Engineer: The target is a DUF3168 domain-containing protein from Paenibacillus: MSVEQLRGQIIRALEQYYPEVPVYDGGEEPGEAYFYPGLISATYDRQREGRYMAIYRFGIRYKKASLLEGEHCADGLSEALAMMQGEAGAYRIVRQAWEAGAAEEGPLFTADFMLYLQSERTEAQKIARMSGGERLK

The starting nanobody, numbered sequentially along its chain, is: EVQLVESGGGLVQAGGSLGLSCSASGLTVSSNPMGWYRQAPGKQREFVARIFLKGHTIYADTVKGRFTISRDNAKNTVYLQMNSLKPEDTAVYYCSSFYGRDDIYWGQGTLVTVSS

Structure prediction before any mutation:
């Protein structure tokens, strides 16, 4: 699963659960309160045999929201992301956090998505070993 | 099979109140986010309200402060209390649920008519 695929799933969840709140995608900034999702960090821990454990930290900033609106979203966003996790199985959410922000920034909801990734070179090596070892029938 | 059955619709004068019910079977209202949508004649179906698993609620801007969504887990039922009704609230009201990844389930709808 790519970062772009994961971002797309997050955007769909926001749109399904909060249809009255626009999701900013880099175009004209909305005049009302809106969600601004983005990758905050990605870490890659090398495992064995070209396998990586990746953690993608995504943030959802609730821009132009009142303090009370932001506080009310924490549980709702947690539930929306949990429904994603139950569907995909491609990742695990291993951390969620909510932080109040300055009025101009708005609150930030973060989630850490843990995935296991395989290098393309190692996938080719695995396929070559299987092909070289198999009897063709 | 999932079924959502709305009731409580009818004719009411502007400024009045009406309570809608949605009885669910085949899913549990405590384990699935529940909501209300409405569709006025000639218009697209629009969001009205949602209740999340932990009880957090959200509302469309046009109904905020006038409508209240709630649920009774023991009866497996979701409610929409509508106060200070306006003629523009006239619509068929649908109960909805997200069940599974991609499925949105709808009831058959109940008609609410608000006369001036």
């Amino acid at each position: 699963m790519s970062v772009e695929q994961l971002r797309g799933q997050i955007i769909r969840a926001l749109e399904q659960y909060y249809p009255e709140v626009p999701v900013y995608d880099g175009g004209e900034e909305p005049g009302e309160a809106y969600f601004y999702p983005g990758l905050i960090s990605a870490t890659y821990d090398r495992q064995r045999e070209g396998r990586y454990m990746a953690i993608y930290r995504f943030g959802i900033r609730y821009k132009k929201a009142s303090l009370l609106e932001g506080e009310h979203c924490a549980d709702g966003l947690s539930e929306a992301l949990a429904m994603m996790q139950g569907e995909a199985g491609a990742y695990r959410i291993v951390r969620q956090a909510w932080e109040a922000g300055a009025a101009e920034e708005g609150p930030l909801f973060t989630a850490d998505f843990m995935l296991y990734l395989q290098s393309e070179r190692t996938e080719a090596q695995k396929i070559a070993r299987m092909s070289g070892g198999e009897r063709l029938k | 099979e999932v079924q959502l059955v709305e009731s409580g619709g009818g004719l009411v004068q502007a400024g009045g109140s009406l309570g809608l019910s949605c009885s669910a079977s085949g899913l549990t209202v405590s384990s699935n986010p529940m909501g209300w949508y409405r569709q006025a004649p000639g218009k697209q179906r629009e969001f009205v309200a949602r209740i999340f698993l932990k009880g957090h609620t959200i509302y469309a801007d046009t109904v905020k402060g006038r409508f209240t969504i709630s649920r009774d887990n023991a009866k497996n039922t979701v409610y929409l209390q509508m106060n200070s009704l306006k003629p523009e609230d006239t619509a068929v009201y649908y109960c909805s649920s997200f069940y599974g990844r991609d499925d949105i389930y709808w009831g058959q709808g109940t008609l609410v008519t608000v006369s001036s």

Analyst: All structures and binding effects here are computed, and none has been tested experimentally.

Engineer: The first step is N32Y in CDR1, where the binder's Asn32 has no steady target contact. Could it give a tighter hold?

Analyst: No, a far looser hold is predicted, so the starting design stays as the template. The variant has no reliable placement on the target. Tyrosine may crowd the interface or disturb the loop, but the contacts don't explain the drop.

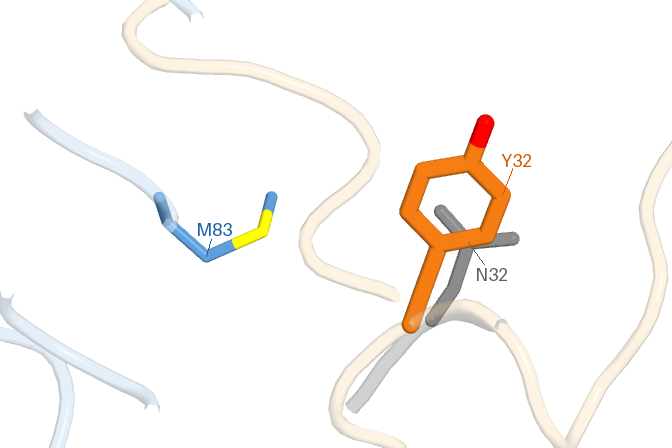
N32Y is laid onto the template's pose near target Met83, with the old side chain gray, the new one orange and target residues blue. Here and below, any dashes link polar atoms that lie close in one sampled model; the text follows the consensus of the predictions, so the two can differ.

Engineer: In CDR2, Phe52 rests against target Tyr17, Tyr18, Gly76 and Glu79. Is the F52L variant a stronger binder than the template?

Analyst: No, it is predicted to be much weaker, and Phe52 stays. No convincing bound arrangement emerges. Leucine is hydrophobic too, but probably cannot fill the space between the target's tyrosines and helix as a broad, flat ring does.

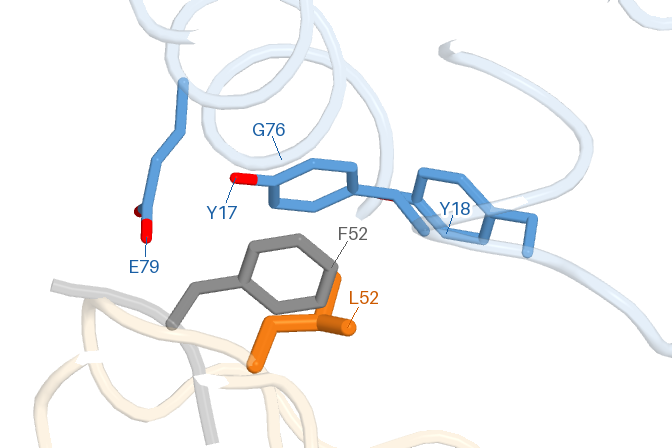
F52L is shown with target Tyr17, Tyr18, Gly76 and Glu79.

Engineer: Arg101 in CDR3 forms a salt bridge with target Glu87. What happens to binding in the R101L variant?

Analyst: It is predicted to go up, and this becomes the template. Leu101 settles against target Gln9, Ala13 and Met84, while the binder's Pro33 picks up target Met83. Covering that partly nonpolar helical surface is probably worth more than the salt bridge.

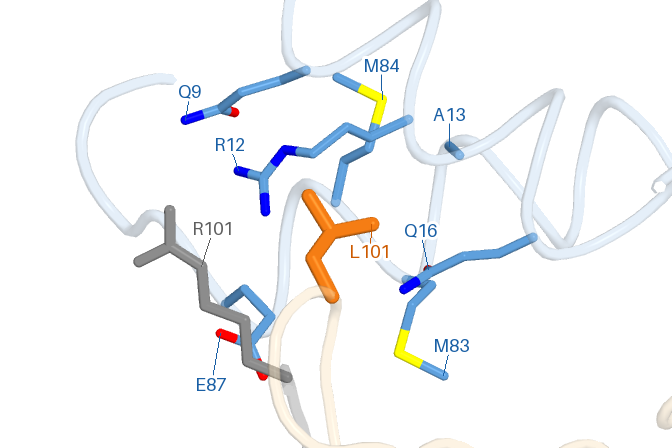
R101L is shown with target Gln9, Arg12, Ala13, Gln16, Met83, Met84 and Glu87.

Engineer: Phe98, also in CDR3, touches target Gln16 and Tyr17. Quick sanity check on F98I: gain, loss, or wash?

Analyst: A predicted gain, and it carries forward. Ile98 keeps both contacts and adds target Met83, which the binder's Pro33 releases. The binder's Gly100 gains a backbone hydrogen bond to target Gln16, and its Leu101 trades target Met84 for Arg12. The smaller, branched side chain may let the loop seat better.

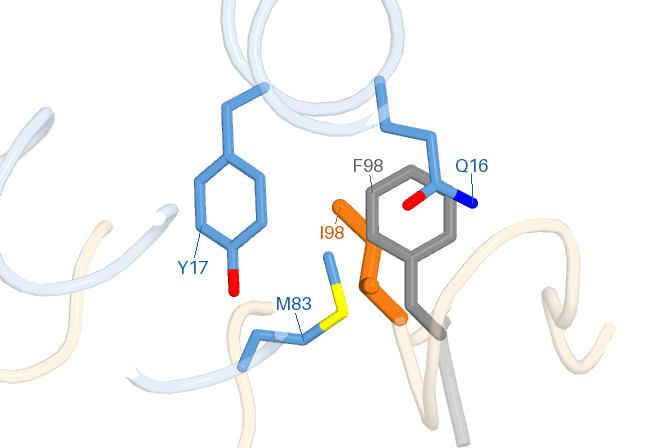
F98I is shown with target Gln16, Tyr17 and Met83.

Engineer: Leu53 in CDR2 meets target Glu79 through packing and a backbone hydrogen bond, while the binder's Ile98 touches target Gln16, Tyr17 and Met83. How would binding shift with L53Y plus I98H?

Analyst: It is expected to weaken, so neither is kept. Tyr53 makes the same contacts as leucine. His98 hydrogen-bonds to target Gln16 but loses Met83, which returns to the binder's Pro33. Burying a polar ring may cost more than the new bonding repays, though either edit could be responsible.

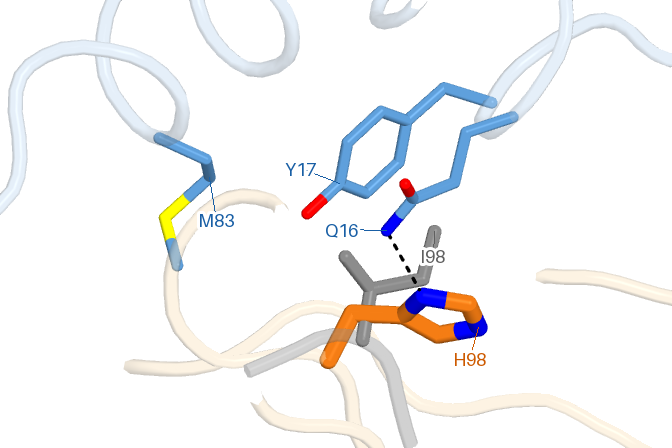
I98H is shown with target Gln16, Tyr17 and Met83.

Engineer: The template's Leu101 lies against target Gln9, Arg12, Ala13, Met83 and Glu87. Could L101M tighten the hold?

Analyst: No, the modelled hold is looser, and leucine stays. Met101 touches target Gln9 and Met84 and makes a backbone hydrogen bond to Gln16, but gives up the other contacts. Leucine's compact branch seems to fit here better than a flexible chain.

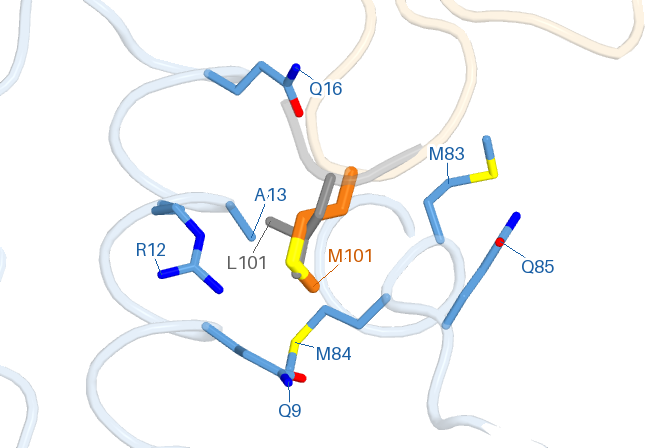
L101M is shown with target Gln9, Arg12, Ala13, Gln16, Met83, Met84 and Gln85.

Engineer: The next step pairs L53I and Y59R in CDR2. Leu53 contacts target Glu79, and the binder's Tyr59 only grazes target Glu20. Is this variant a stronger binder than the template?

Analyst: Yes, it is predicted to be stronger, and both edits are kept. Ile53 preserves the packing and backbone bond to target Glu79, while Arg59 still only skims target Glu20. The contacts don't explain the gain. Arginine might offset the repulsion between the binder's Asp61 and that glutamate, but neither edit is tested alone.

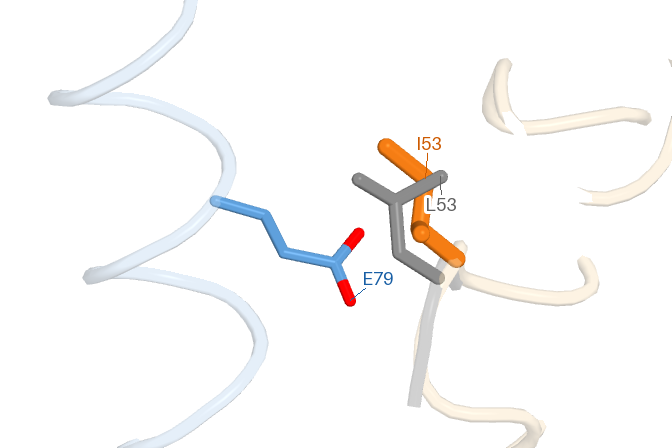
L53I is shown with target Glu79.

Engineer: The binder's Lys54, in CDR2, has a salt bridge to target Asp75 and a backbone hydrogen bond to Glu79. Its Leu101 touches target Gln9, Arg12, Ala13 and Met83. What happens to binding with K54P and L101I?

Analyst: It falls sharply in the prediction, so the template stands. The variant finds no dependable binding position. Proline lacks both the charge and the backbone NH, and isoleucine branches closer to the backbone than leucine. Either change could spoil the fit.

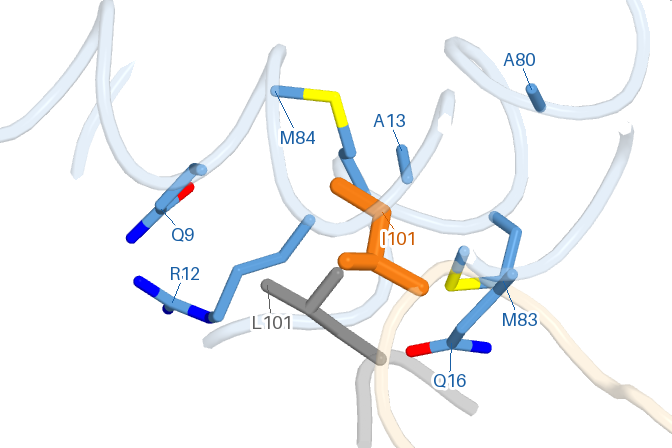
L101I is laid onto the template's pose with target Gln9, Arg12, Ala13, Gln16, Ala80, Met83 and Met84.

Engineer: From those same Lys54 and Leu101 contacts, is K54R with L101R a gain, a loss, or a wash?

Analyst: A computed loss, and both are dropped. Arg54 swaps the salt bridge with target Asp75 for a hydrogen bond to Ser78. The binder's Arg101 bonds to target Gln9 and the Met84 backbone but leaves Arg12, Ala13 and Met83, and its Gly100 loses target Gln16. This fits the earlier preference for leucine at 101, though K54R may contribute.

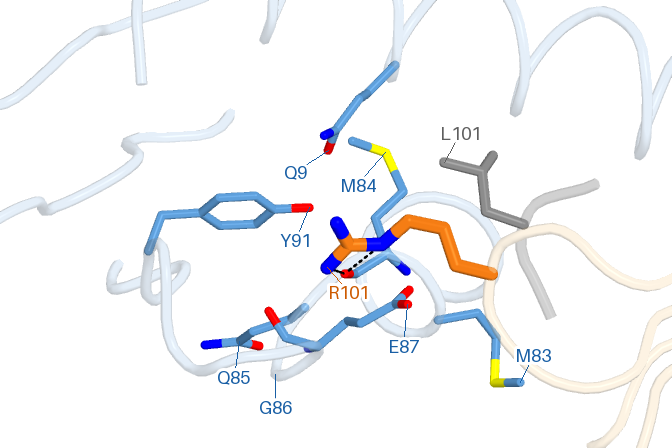
L101R is shown with target Gln9, Met83, Met84, Gln85, Gly86, Glu87 and Tyr91.

Engineer: Arg50 in CDR2 hydrogen-bonds to the backbone of target Gln16 and Tyr17. Asp102 in CDR3 has a salt bridge to target Arg12 and a backbone bond to Gln16. How would binding shift with R50Y and D102Y?

Analyst: It is expected to weaken greatly, so neither is adopted. The model cannot place this variant with confidence. Both edits remove charged groups with specific partners, so either could account for it.

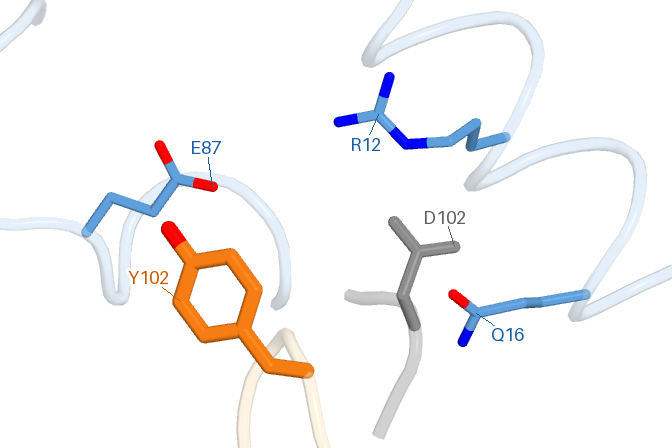
D102Y is laid onto the template's pose with target Arg12, Gln16 and Glu87.

Engineer: Could R50I alone, replacing that arginine at the target's Gln16 and Tyr17 backbone, give a tighter hold?

Analyst: No, the predicted hold is far looser, and Arg50 remains. There is no trustworthy complex to inspect. Isoleucine's side chain cannot donate hydrogen bonds to backbone carbonyls, so an anchor is probably lost.

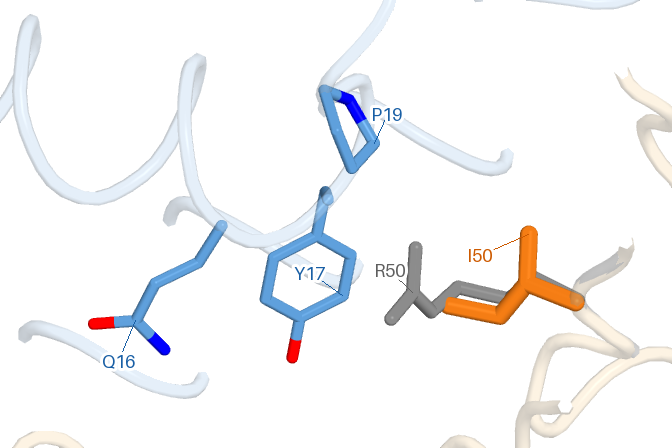
R50I is laid onto the template's pose with target Gln16, Tyr17 and Pro19.

Engineer: Gly100 in CDR3 bonds through its backbone to target Gln16. Is the G100S variant a stronger binder?

Analyst: No, it is predicted to be about equivalent, so the template keeps glycine. Ser100 retains the bond. The binder's Ile98 gains contact with target Met83, while its Asp102 loses the backbone bond to target Gln16. A small side chain seems tolerated without adding much.

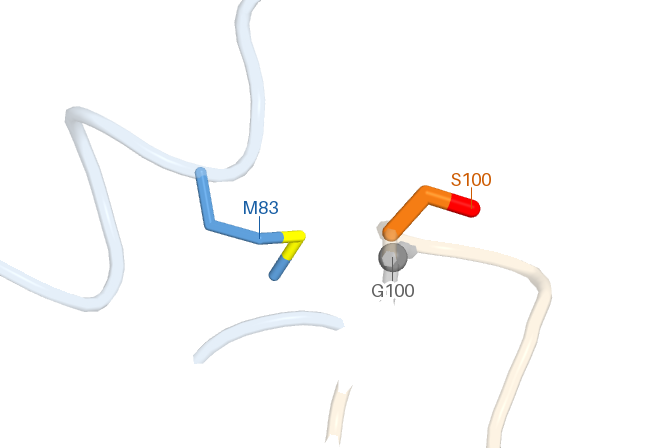
G100S is shown with target Met83.

Engineer: Back at the binder's Arg50 and its bonds to the target backbone, what happens to binding with R50L?

Analyst: Computed binding drops steeply, and the template is unchanged. Again no credible placement appears. With leucine and isoleucine faring alike, hydrophobic bulk seems no substitute for arginine's reach and hydrogen bonds.

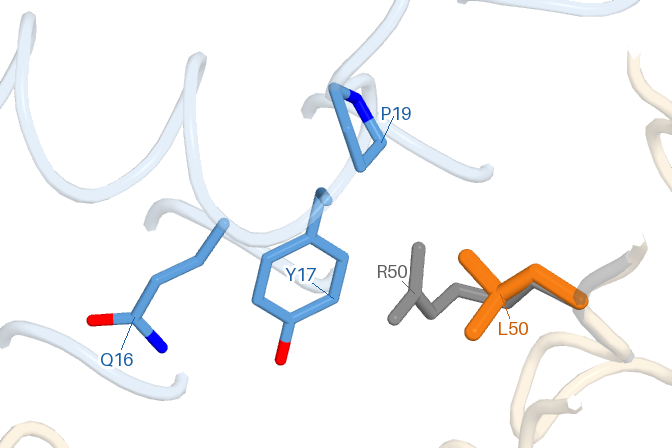
R50L is laid onto the template's pose with target Gln16, Tyr17 and Pro19.

Engineer: In CDR3, Tyr99 has no lasting target contact, and Ile104 just brushes target Gln16. Quick check on Y99K with I104S: gain, loss, or wash?

Analyst: A predicted gain, and both join the template. Neither new residue touches the target more than its predecessor. However, the binder's Leu101 adds packing and a backbone hydrogen bond to target Glu87, and its Asp103 adds a backbone bond to target Gln16. The pair may act indirectly through loop shape, and their shares can't be separated.

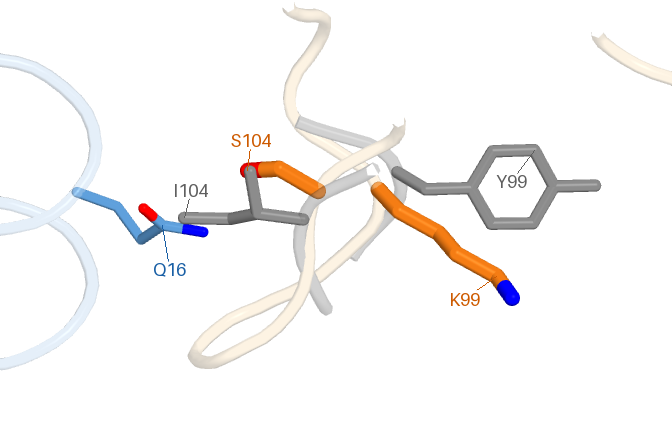
I104S and Y99K are shown with target Gln16.

Engineer: The binder's Phe52 still sits against target Tyr17, Tyr18, Gly76 and Glu79. How would binding shift with F52H?

Analyst: It is predicted to weaken a great deal, so phenylalanine stays. His52 hydrogen-bonds to the backbone of target Tyr17 but loses Gly76. The binder's Arg50 lets go of target Tyr17, and its Asp61 loses a backbone bond to target Glu20, although its Leu101 gains contacts. A smaller, polar ring probably fills the site poorly and may compete with Arg50.

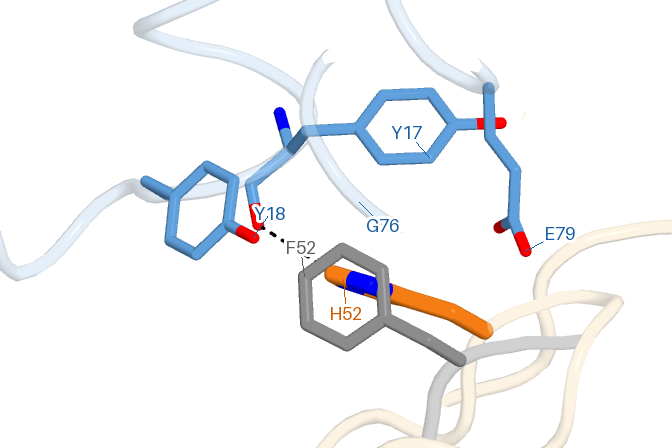
F52H is shown with target Tyr17, Tyr18, Gly76 and Glu79.

Engineer: Which design comes out best overall?

Analyst: The one carrying L53I, Y59R, F98I, Y99K, R101L and I104S. Its interface is confidently modelled, and its predicted binding is far better than the start's: EVQLVESGGGLVQAGGSLGLSCSASGLTVSSNPMGWYRQAPGKQREFVARIFIKGHTIRADTVKGRFTISRDNAKNTVYLQMNSLKPEDTAVYYCSSIKGLDDSYWGQGTLVTVSS

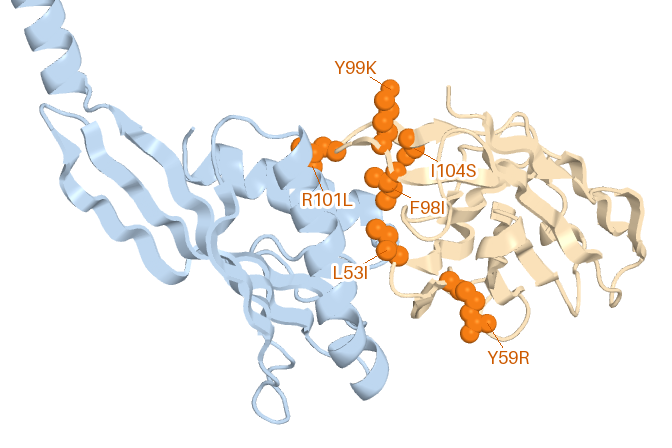
The whole final complex is shown with the target pale blue, the binder pale orange and side chains that differ from the start as orange spheres.

Engineer: So what does this target want from a binder?

Analyst: The predictions favor two CDR2 anchors: arginine at 50, bonding to the backbone of target Gln16 and Tyr17, and phenylalanine at 52, against target Tyr17, Tyr18, Gly76 and Glu79. Beside them, the binder's backbone at 53 and 54 holds target Glu79, and its Lys54 pairs with target Asp75.

In CDR3 they favor branched, nonpolar side chains: isoleucine at 98 by target Tyr17 and Met83, and leucine at 101 across target Gln9, Arg12, Ala13, Met83 and Glu87. The binder's Asp102 adds a salt bridge to target Arg12. Its Ile53 with Arg59, and Lys99 with Ser104, are supported only as pairs.

They argue against replacing the binder's Arg50 or Phe52, against tyrosine at 32, and against methionine or arginine at 101. Proline at 54 and histidine at 98 are suspect, though only seen alongside other edits. In these models, a new hydrogen bond does not appear to make up for lost nonpolar fit.